Engineer: The target is an ABC-type transport auxiliary lipoprotein component domain-containing protein from Alphaproteobacteria, possibly just one domain of it.

Target sequence: MLRSKMMTVLALILAGGLLAGCKTGTTPPPPQIFATDAYQPLNLNARRLEIIDNWQMPVADPYIGYRVSPLPSNILADWASHVLRPAGGSGEIIFDMKRVAVTMTDLPNKVGIDGLLTDQQSRKITAEIKVKIMWLQPVGGTQASADLSASHSITIRESATANEVNKVVNEAMKGALIRLDSQTRKELAKIDRIILR

Starting nanobody: QVQLVESGGGLVQAGDSLRLSCAASGRDFSPQIMGWFRQAPGKERERVASIIWYDGSTDYADSVKGRFTISRDNAKRTLYLQMNTLKPEDTAVYYCAALDEDDDVYWGQGTQVTVSS

Predicted complex (target, then binder):
């Protein structure tokens, strides 16, 4: 972790005290705006949680996740690390992030065949999350799994600034996470003995 | 499942004010844009006003600018139309419409507004 990321940061930052692992030559971790205060943990019958990022983030239209801070994948991983809490037992939980997409598309002055809702151009920002949660045991392998998806969209004016877009992405991710959290609790409750009391 | 229910229509005299409400139901309903439309007898339905739900940006038909005000209440999931200085030409069935986050369009049943001379 120490070596590979410092060369990229040096290309972008003016001041670089090389021994300062502080604020001068490195990017601080993004704020954890989705920390545990927003979500109650689930105590899971497992020794550990493994988070896997299998989303290859596109860098082309309509995808904008690569341009925003914090990265959508980091937001989702932070939620998982605070909510899916290993609380003992012999198994493990794998949280597989299959899709963490944020897109922005232009809406025309009139929308669709119905063409009636507005004469002004606007932009639609969509956060879409797809994950797989697997509960594994040392003997027998996968004991249960759940595929979960959630999305949330927000429309803004075409003239929104980059700062406004970043804020709306965070709000869209928050809305998608609220839905994902609800679905996760519902689906995991159906799995016998995965949740400890 | 989304349902839009209009209320507040009625018979009023020219110059009066009236406030329409449109309540949206559905726990997962997330509107992108909502608006008011009207259809007078023998005429095509026309857009009266619209609002971008997130940022509150509004747009009005020229015939109602300065007299009508669209607004919304996020907590109640309710759209409003304040109609001031009503004219007989405003007589119509008024419809609430929404574009939800999945780009589906929903319409209410309509509420009659009649403005007498």
């Amino acid at each position: 972790m120490l070596r590979s990321k410092m060369m990229t940061v040096l290309a972008l930052i003016l001041a670089g005290g090389l021994l300062a692992g502080c604020k001068t030559g490195t990017t601080p971790p993004p704020p954890q705006i989705f920390a545990t205060d927003a979500y109650q943990p689930l105590n899971l019958n497992a020794r550990r949680l493994e988070i896997i990022d299998n989303w290859q983030m596109p860098v082309a239209d309509p995808y904008i996740g690569y341009r925003v801070s914090p990265l959508p994948s980091n937001i989702l991983a932070d939620w998982a690390s605070h909510v899916l809490r290993p609380a003992g037992g012999s198994g493990e939980i794998i949280f597989d992030m299959k899709r963490v997409a944020v897109t922005m598309t232009d809406l025309p002055n009139k929308v669709g065949i119905d063409g009636l809702l507005t004469d002004q151009q606007s932009r639609k920002i969509t956060a879409e999350i797809k994950v797989k949660i697997m509960w594994l045991q040392p003997v027998g392998g996968t004991q249960a799994s759940a595929d979960l998806s959630a999305s949330h969209s927000i429309t803004i004016r075409e003239s929104a600034t980059a700062n406004e877009v970043n804020k709306v992405v965070n709000e869209a991710m928050k809305g998608a996470l609220i839905r994902l959290d609800s679905q996760t609790r519902k689906e995991l409750a159906k799995i016998d003995r995965i949740i400890l009391r | 499942q989304v349902q839009l229910v209009e209320s507040g229509g009625g018979l009023v005299q020219a110059g009066d004010s009236l406030r329409l409400s449109c309540a949206a139901s559905g726990r997962d309903f997330s509107p992108q844009i909502m608006g008011w439309f009207r259809q007078a007898p023998g005429k095509e339905r026309e857009r009266v006003a619209s609002i971008i739900w997130y940022d509150g940006s509004t747009d009005y038909a020229d015939s109602v600018k300065g007299r009508f005000t669209i607004s919304r209440d996020n907590a109640k999931r309710t759209l409003y139309l304040q109609m001031n200085t009503l004219k007989p030409e405003d007589t119509a069935v008024y419809y609430c419409a929404a574009l939800d986050e999945d780009d589906d369009v929903y319409w209410g049943q309509g509420t009659q507004v009649t403005v007498s001379s």

How does this design sit?

Analyst: Every structure and shift in binding here comes from computation rather than measurement. Numbering is sequential along each chain, with no antibody scheme.

The nanobody's CDR1 residues Q32 and I33 rest on target T155, in a strand. In CDR2, I52 lies along target T155 to R157, Y54 meets I154 and the helix residues V168 and E171, and D55 pairs with R157. In CDR3, E101 and D103 form salt bridges with target R179 and K124, respectively. Binder F37 and L99 cover the target's loop leucines, L116 and L117.

Engineer: Trial 1 is S57T, in CDR2. How does it fare?

Analyst: It ranks better than the start and becomes the current lead. Serine only grazes target Q120 and R157, whereas threonine packs against R157 and its backbone hydrogen-bonds to Q120. The added methyl group may seat it more snugly.

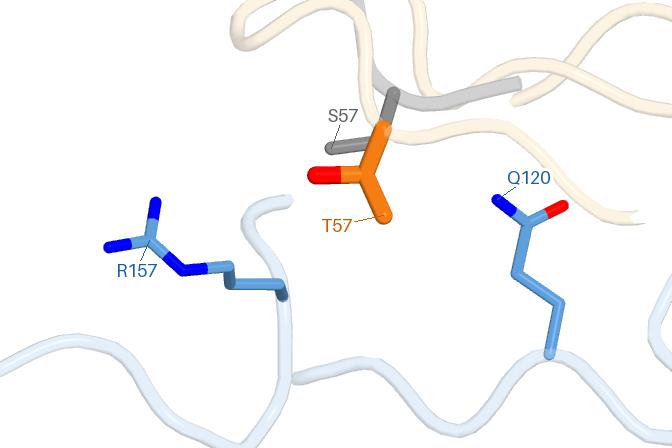
S57T beside target Q120 and R157, with the old side chain gray, the new one orange and target residues blue. The close-ups each come from a single predicted structure, whose polar contacts are dashed; the text counts only contacts that most of the models share.

Engineer: What about I52P, in the same loop?

Analyst: It scores far below the current lead. Isoleucine lies against target Q120 and T155 to R157, and with proline no reliable pose emerges. Proline probably removes packing surface and constrains the backbone.

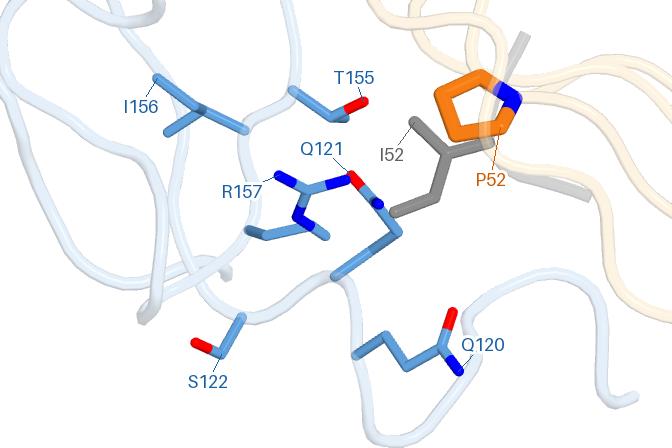
I52P with target Q120, T155, I156 and R157.

Engineer: And T57N?

Analyst: That is expected to hurt badly. Asparagine still leans on target R157, but the hydrogen bond to Q120 goes, and binder I52 loses target I156. The longer, more polar side chain may unsettle CDR2.

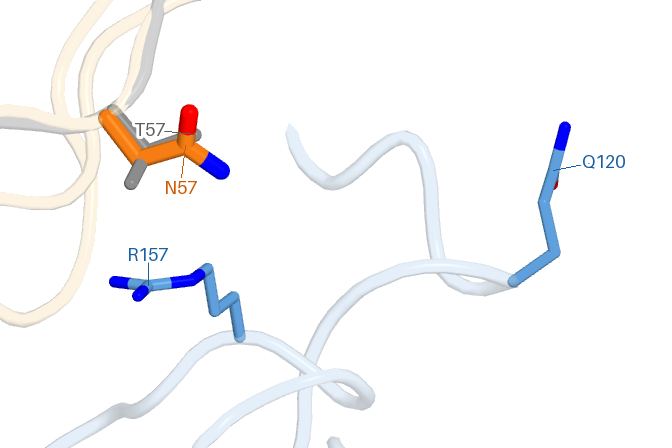
T57N near target Q120 and R157.

Engineer: Trial 4 changes CDR2 and CDR3 together, with D55V+A97F.

Analyst: The pair ranks far worse, with no dependable placement. Valine cannot make D55's salt bridge or hydrogen bond with target R157, and phenylalanine might crowd target L116, which A97 just brushes. Either change could be responsible.

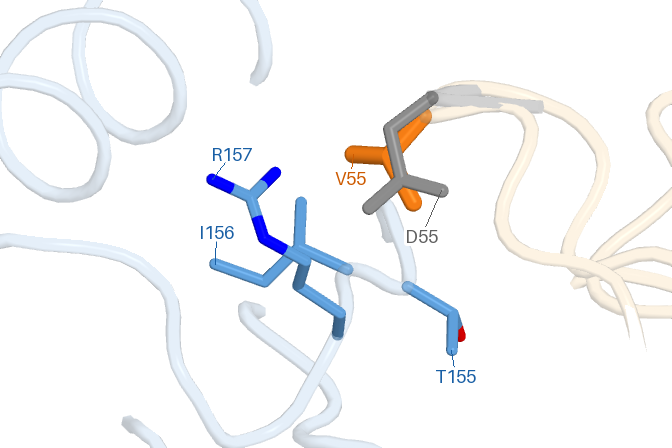
D55V laid onto the earlier design's pose, beside target T155, I156 and R157.

Engineer: How does Y54P do in CDR2?

Analyst: It scores far below the current lead. Tyrosine covers target I154 and V168, while the proline variant cannot be placed reliably. Losing the aromatic ring over that hydrophobic patch is a plausible cause, as is a distorted loop.

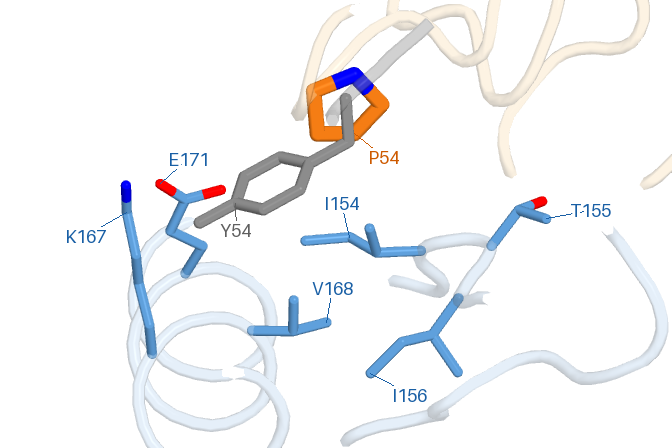
Y54P with target I154, V168 and E171.

Engineer: What happens with I52W?

Analyst: It is expected to help, so the current lead now carries I52W+S57T. Tryptophan keeps isoleucine's contacts with target T155 to R157, leaves Q120, and reaches L117 and S122. Its broad ring seems to bridge the strand and the neighbouring loop.

The pose also shifts. Binder Q32 trades target K124 for I154 and now hydrogen-bonds to the backbone of T155. Binder F37 gains target D114, while D55 loses its hydrogen bond to R157.

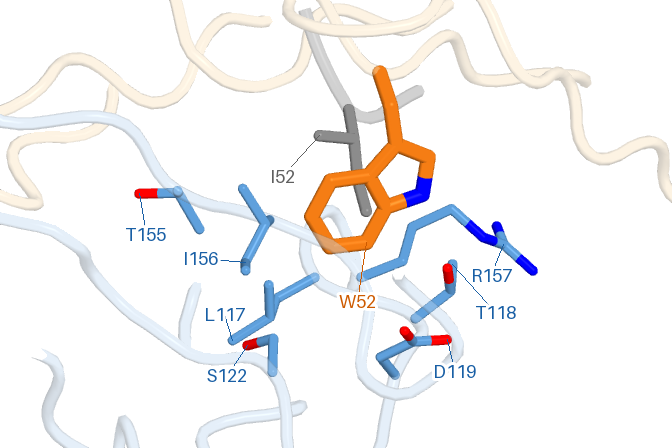
I52W among target L117, S122, T155, I156 and R157.

Engineer: Trial 7 is Y54F, which removes a hydroxyl.

Analyst: It ranks worse. In the current lead, Y54 touches target I156 and V168 and hydrogen-bonds to the backbone of R157. Phenylalanine cannot make that bond and settles against I154, V168 and E171, while binder I33 and W52 lose target L117. The hydroxyl likely helps position the ring.

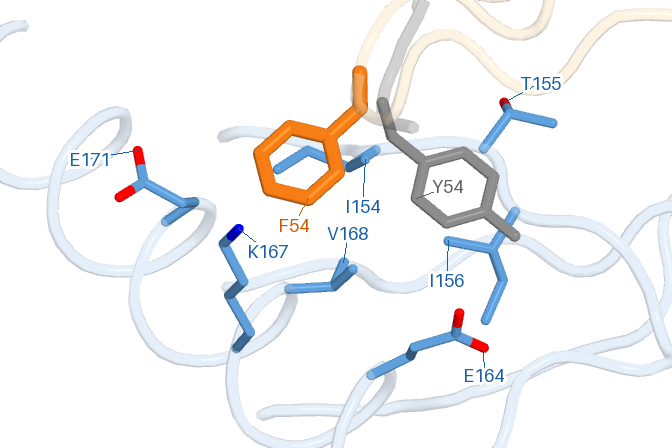
Y54F with target I154, I156, V168 and E171.

Engineer: And W52I+Y54V together?

Analyst: They are expected to hurt greatly, and no trustworthy pose results. Both aromatic rings go, one from target L117 and the strand, the other from I156 and V168. Isoleucine has already ranked below tryptophan at 52, but this trial cannot tell us each change's share.

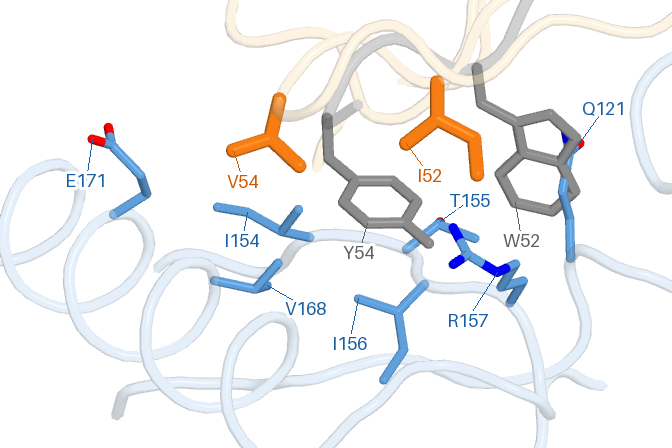
W52I+Y54V with target I154 to R157 and V168.

Engineer: What does G35R do in CDR1?

Analyst: It scores far below the current lead. Glycine sits at the edge of target L116. Arginine only skims V111, L117, T118 and S122, the pose moves, and binder I33 loses both target leucines. Despite new contacts elsewhere, a long charged side chain seems ill suited beside that hydrophobic pair.

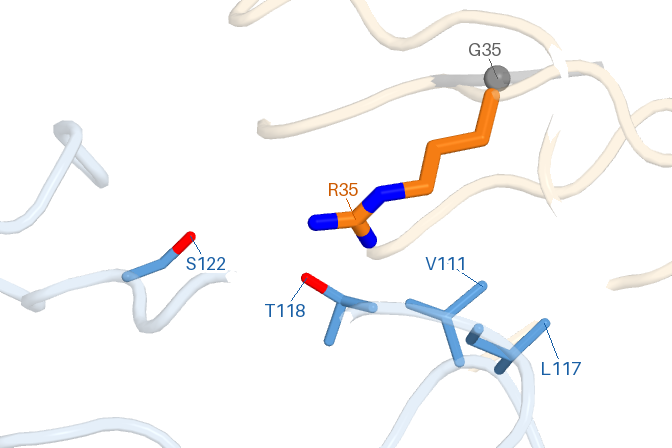
G35R with the old binder laid onto the new pose, near target V111, L117, T118 and S122.

Engineer: Trial 10 is T57D+E101V, across CDR2 and CDR3.

Analyst: This ranks far worse and yields no credible pose. Binder T57 rests on target R157, while E101 hydrogen-bonds to K124, H152 and S153 and pairs with R179. Valine has neither the charge nor the polar groups of glutamate, which suggests a cause, but T57D may contribute too.

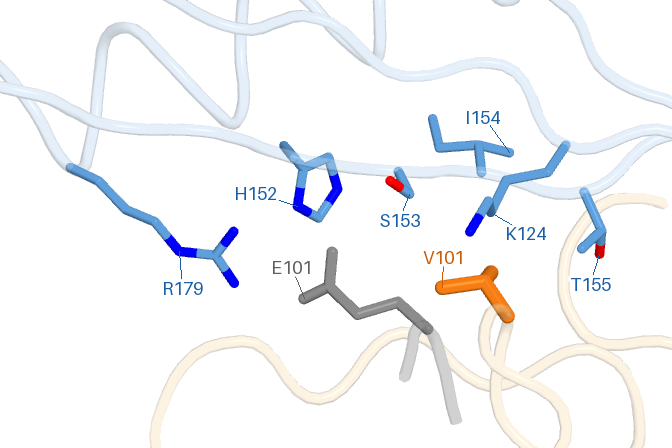
E101V with target K124, H152, S153 and R179.

Engineer: How about Y54Q?

Analyst: It is expected to hurt severely, and its placement is uncertain. Glutamine can form hydrogen bonds, but presumably cannot replace a flat ring against target I156 and V168.

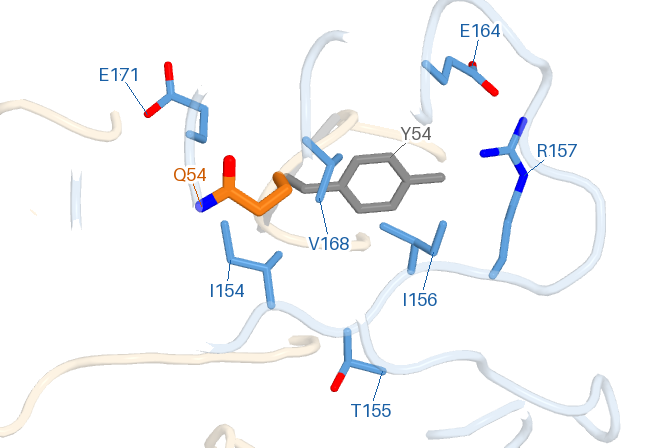
Y54Q near target I156, R157 and V168.

Engineer: And Y54V by itself?

Analyst: It ranks far worse, even with W52 present. Valine touches only target I154, giving up tyrosine's contacts with I156, V168 and R157, and binder W52 slips off target L117. Being hydrophobic is apparently not enough here.

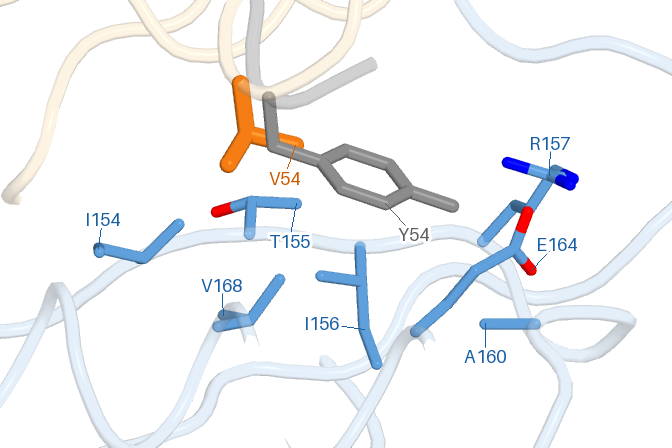
Y54V with target I154, I156, R157 and V168.

Engineer: Trial 13 is D103Y, in CDR3.

Analyst: It scores far below the current lead. Tyrosine lies against target L107, K124 and T155 and hydrogen-bonds to T155, but aspartate's salt bridge with K124 is gone. Bulk or lost charge might matter, though the contacts don't explain so large a drop.

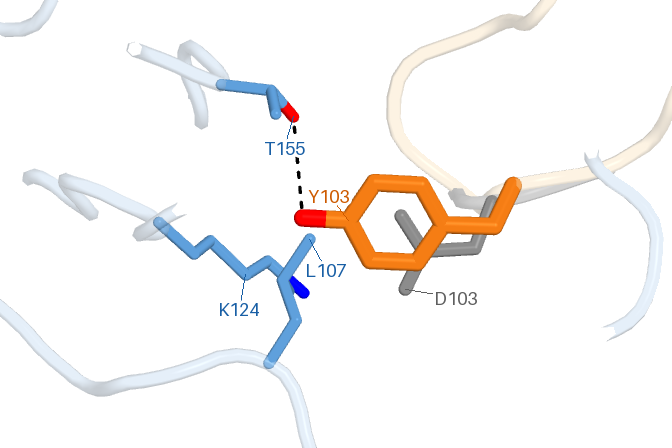
D103Y beside target L107, K124 and T155.

Engineer: What about I33V, in CDR1?

Analyst: It ranks about level, so the current lead keeps I33. Both side chains reach target L116 and L117, although binder A97 loses L116. The smaller hydrophobic residue appears to do the same job.

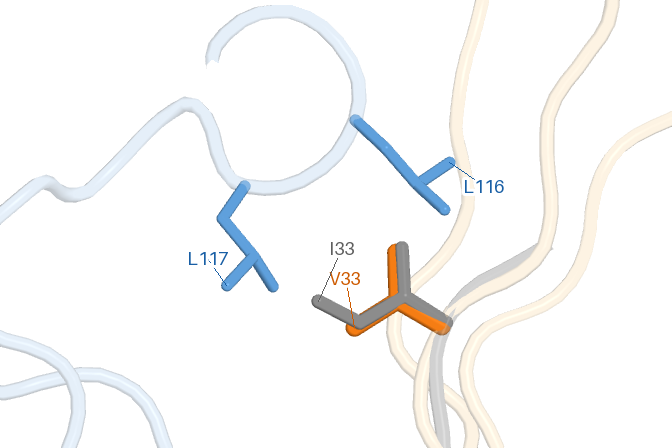
I33V with target L116 and L117.

Engineer: How does T57S+D103S compare?

Analyst: It scores above the current lead and replaces it. Binder S57 hydrogen-bonds to target R157 where threonine only packed, and S103 hydrogen-bonds to target K124 in place of the salt bridge. Binder V105 gains target L116, while E101 loses its backbone bond to K124.

Neither change earns the credit alone, but a charge at 103 is evidently dispensable in this combination. Serine may now suit 57 because the pose has shifted since trial 1, and threonine's bond to target Q120 is already gone.

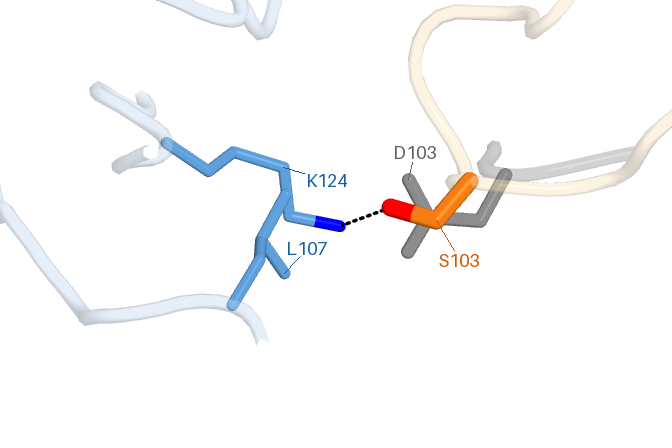
D103S beside target L107 and K124.

Engineer: Which design is best overall?

Analyst: That one, which ranks far better than the start and has a confidently predicted interface. With position 57 back to serine, it differs from the start by I52W+D103S.

Final sequence: QVQLVESGGGLVQAGDSLRLSCAASGRDFSPQIMGWFRQAPGKERERVASIWWYDGSTDYADSVKGRFTISRDNAKRTLYLQMNTLKPEDTAVYYCAALDEDSDVYWGQGTQVTVSS

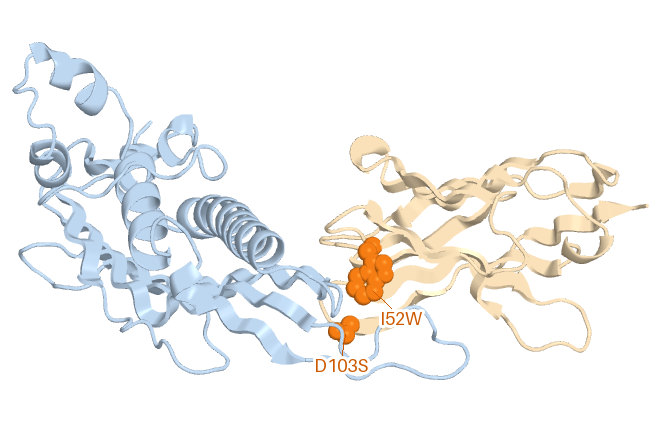
The whole final complex, with the target pale blue, the binder pale orange and side chains that differ from the start as orange spheres.

Engineer: So what does this target want from a binder?

Analyst: The predictions favor aromatic residues in CDR2: tryptophan at 52, spanning the target's loop and T155 to R157, and tyrosine at 54, with its ring on target I156 and V168 and a hydrogen bond to the R157 backbone.

They also favor hydrophobic cover for target L116 and L117, from isoleucine or valine at 33 alongside binder F37, A97, L99 and V105. Binder Q32 and E101 hydrogen-bond along the strand, and E101 pairs with target R179, though neither is tested alone. Small hydroxyl-bearing side chains suit 57, facing target R157, and serine or aspartate suits 103, facing K124.

They disfavor proline at 52, every replacement tried for Y54, arginine at 35, asparagine at 57 and tyrosine at 103. D55V+A97F and T57D+E101V are also best avoided, though that evidence applies only to the pairs.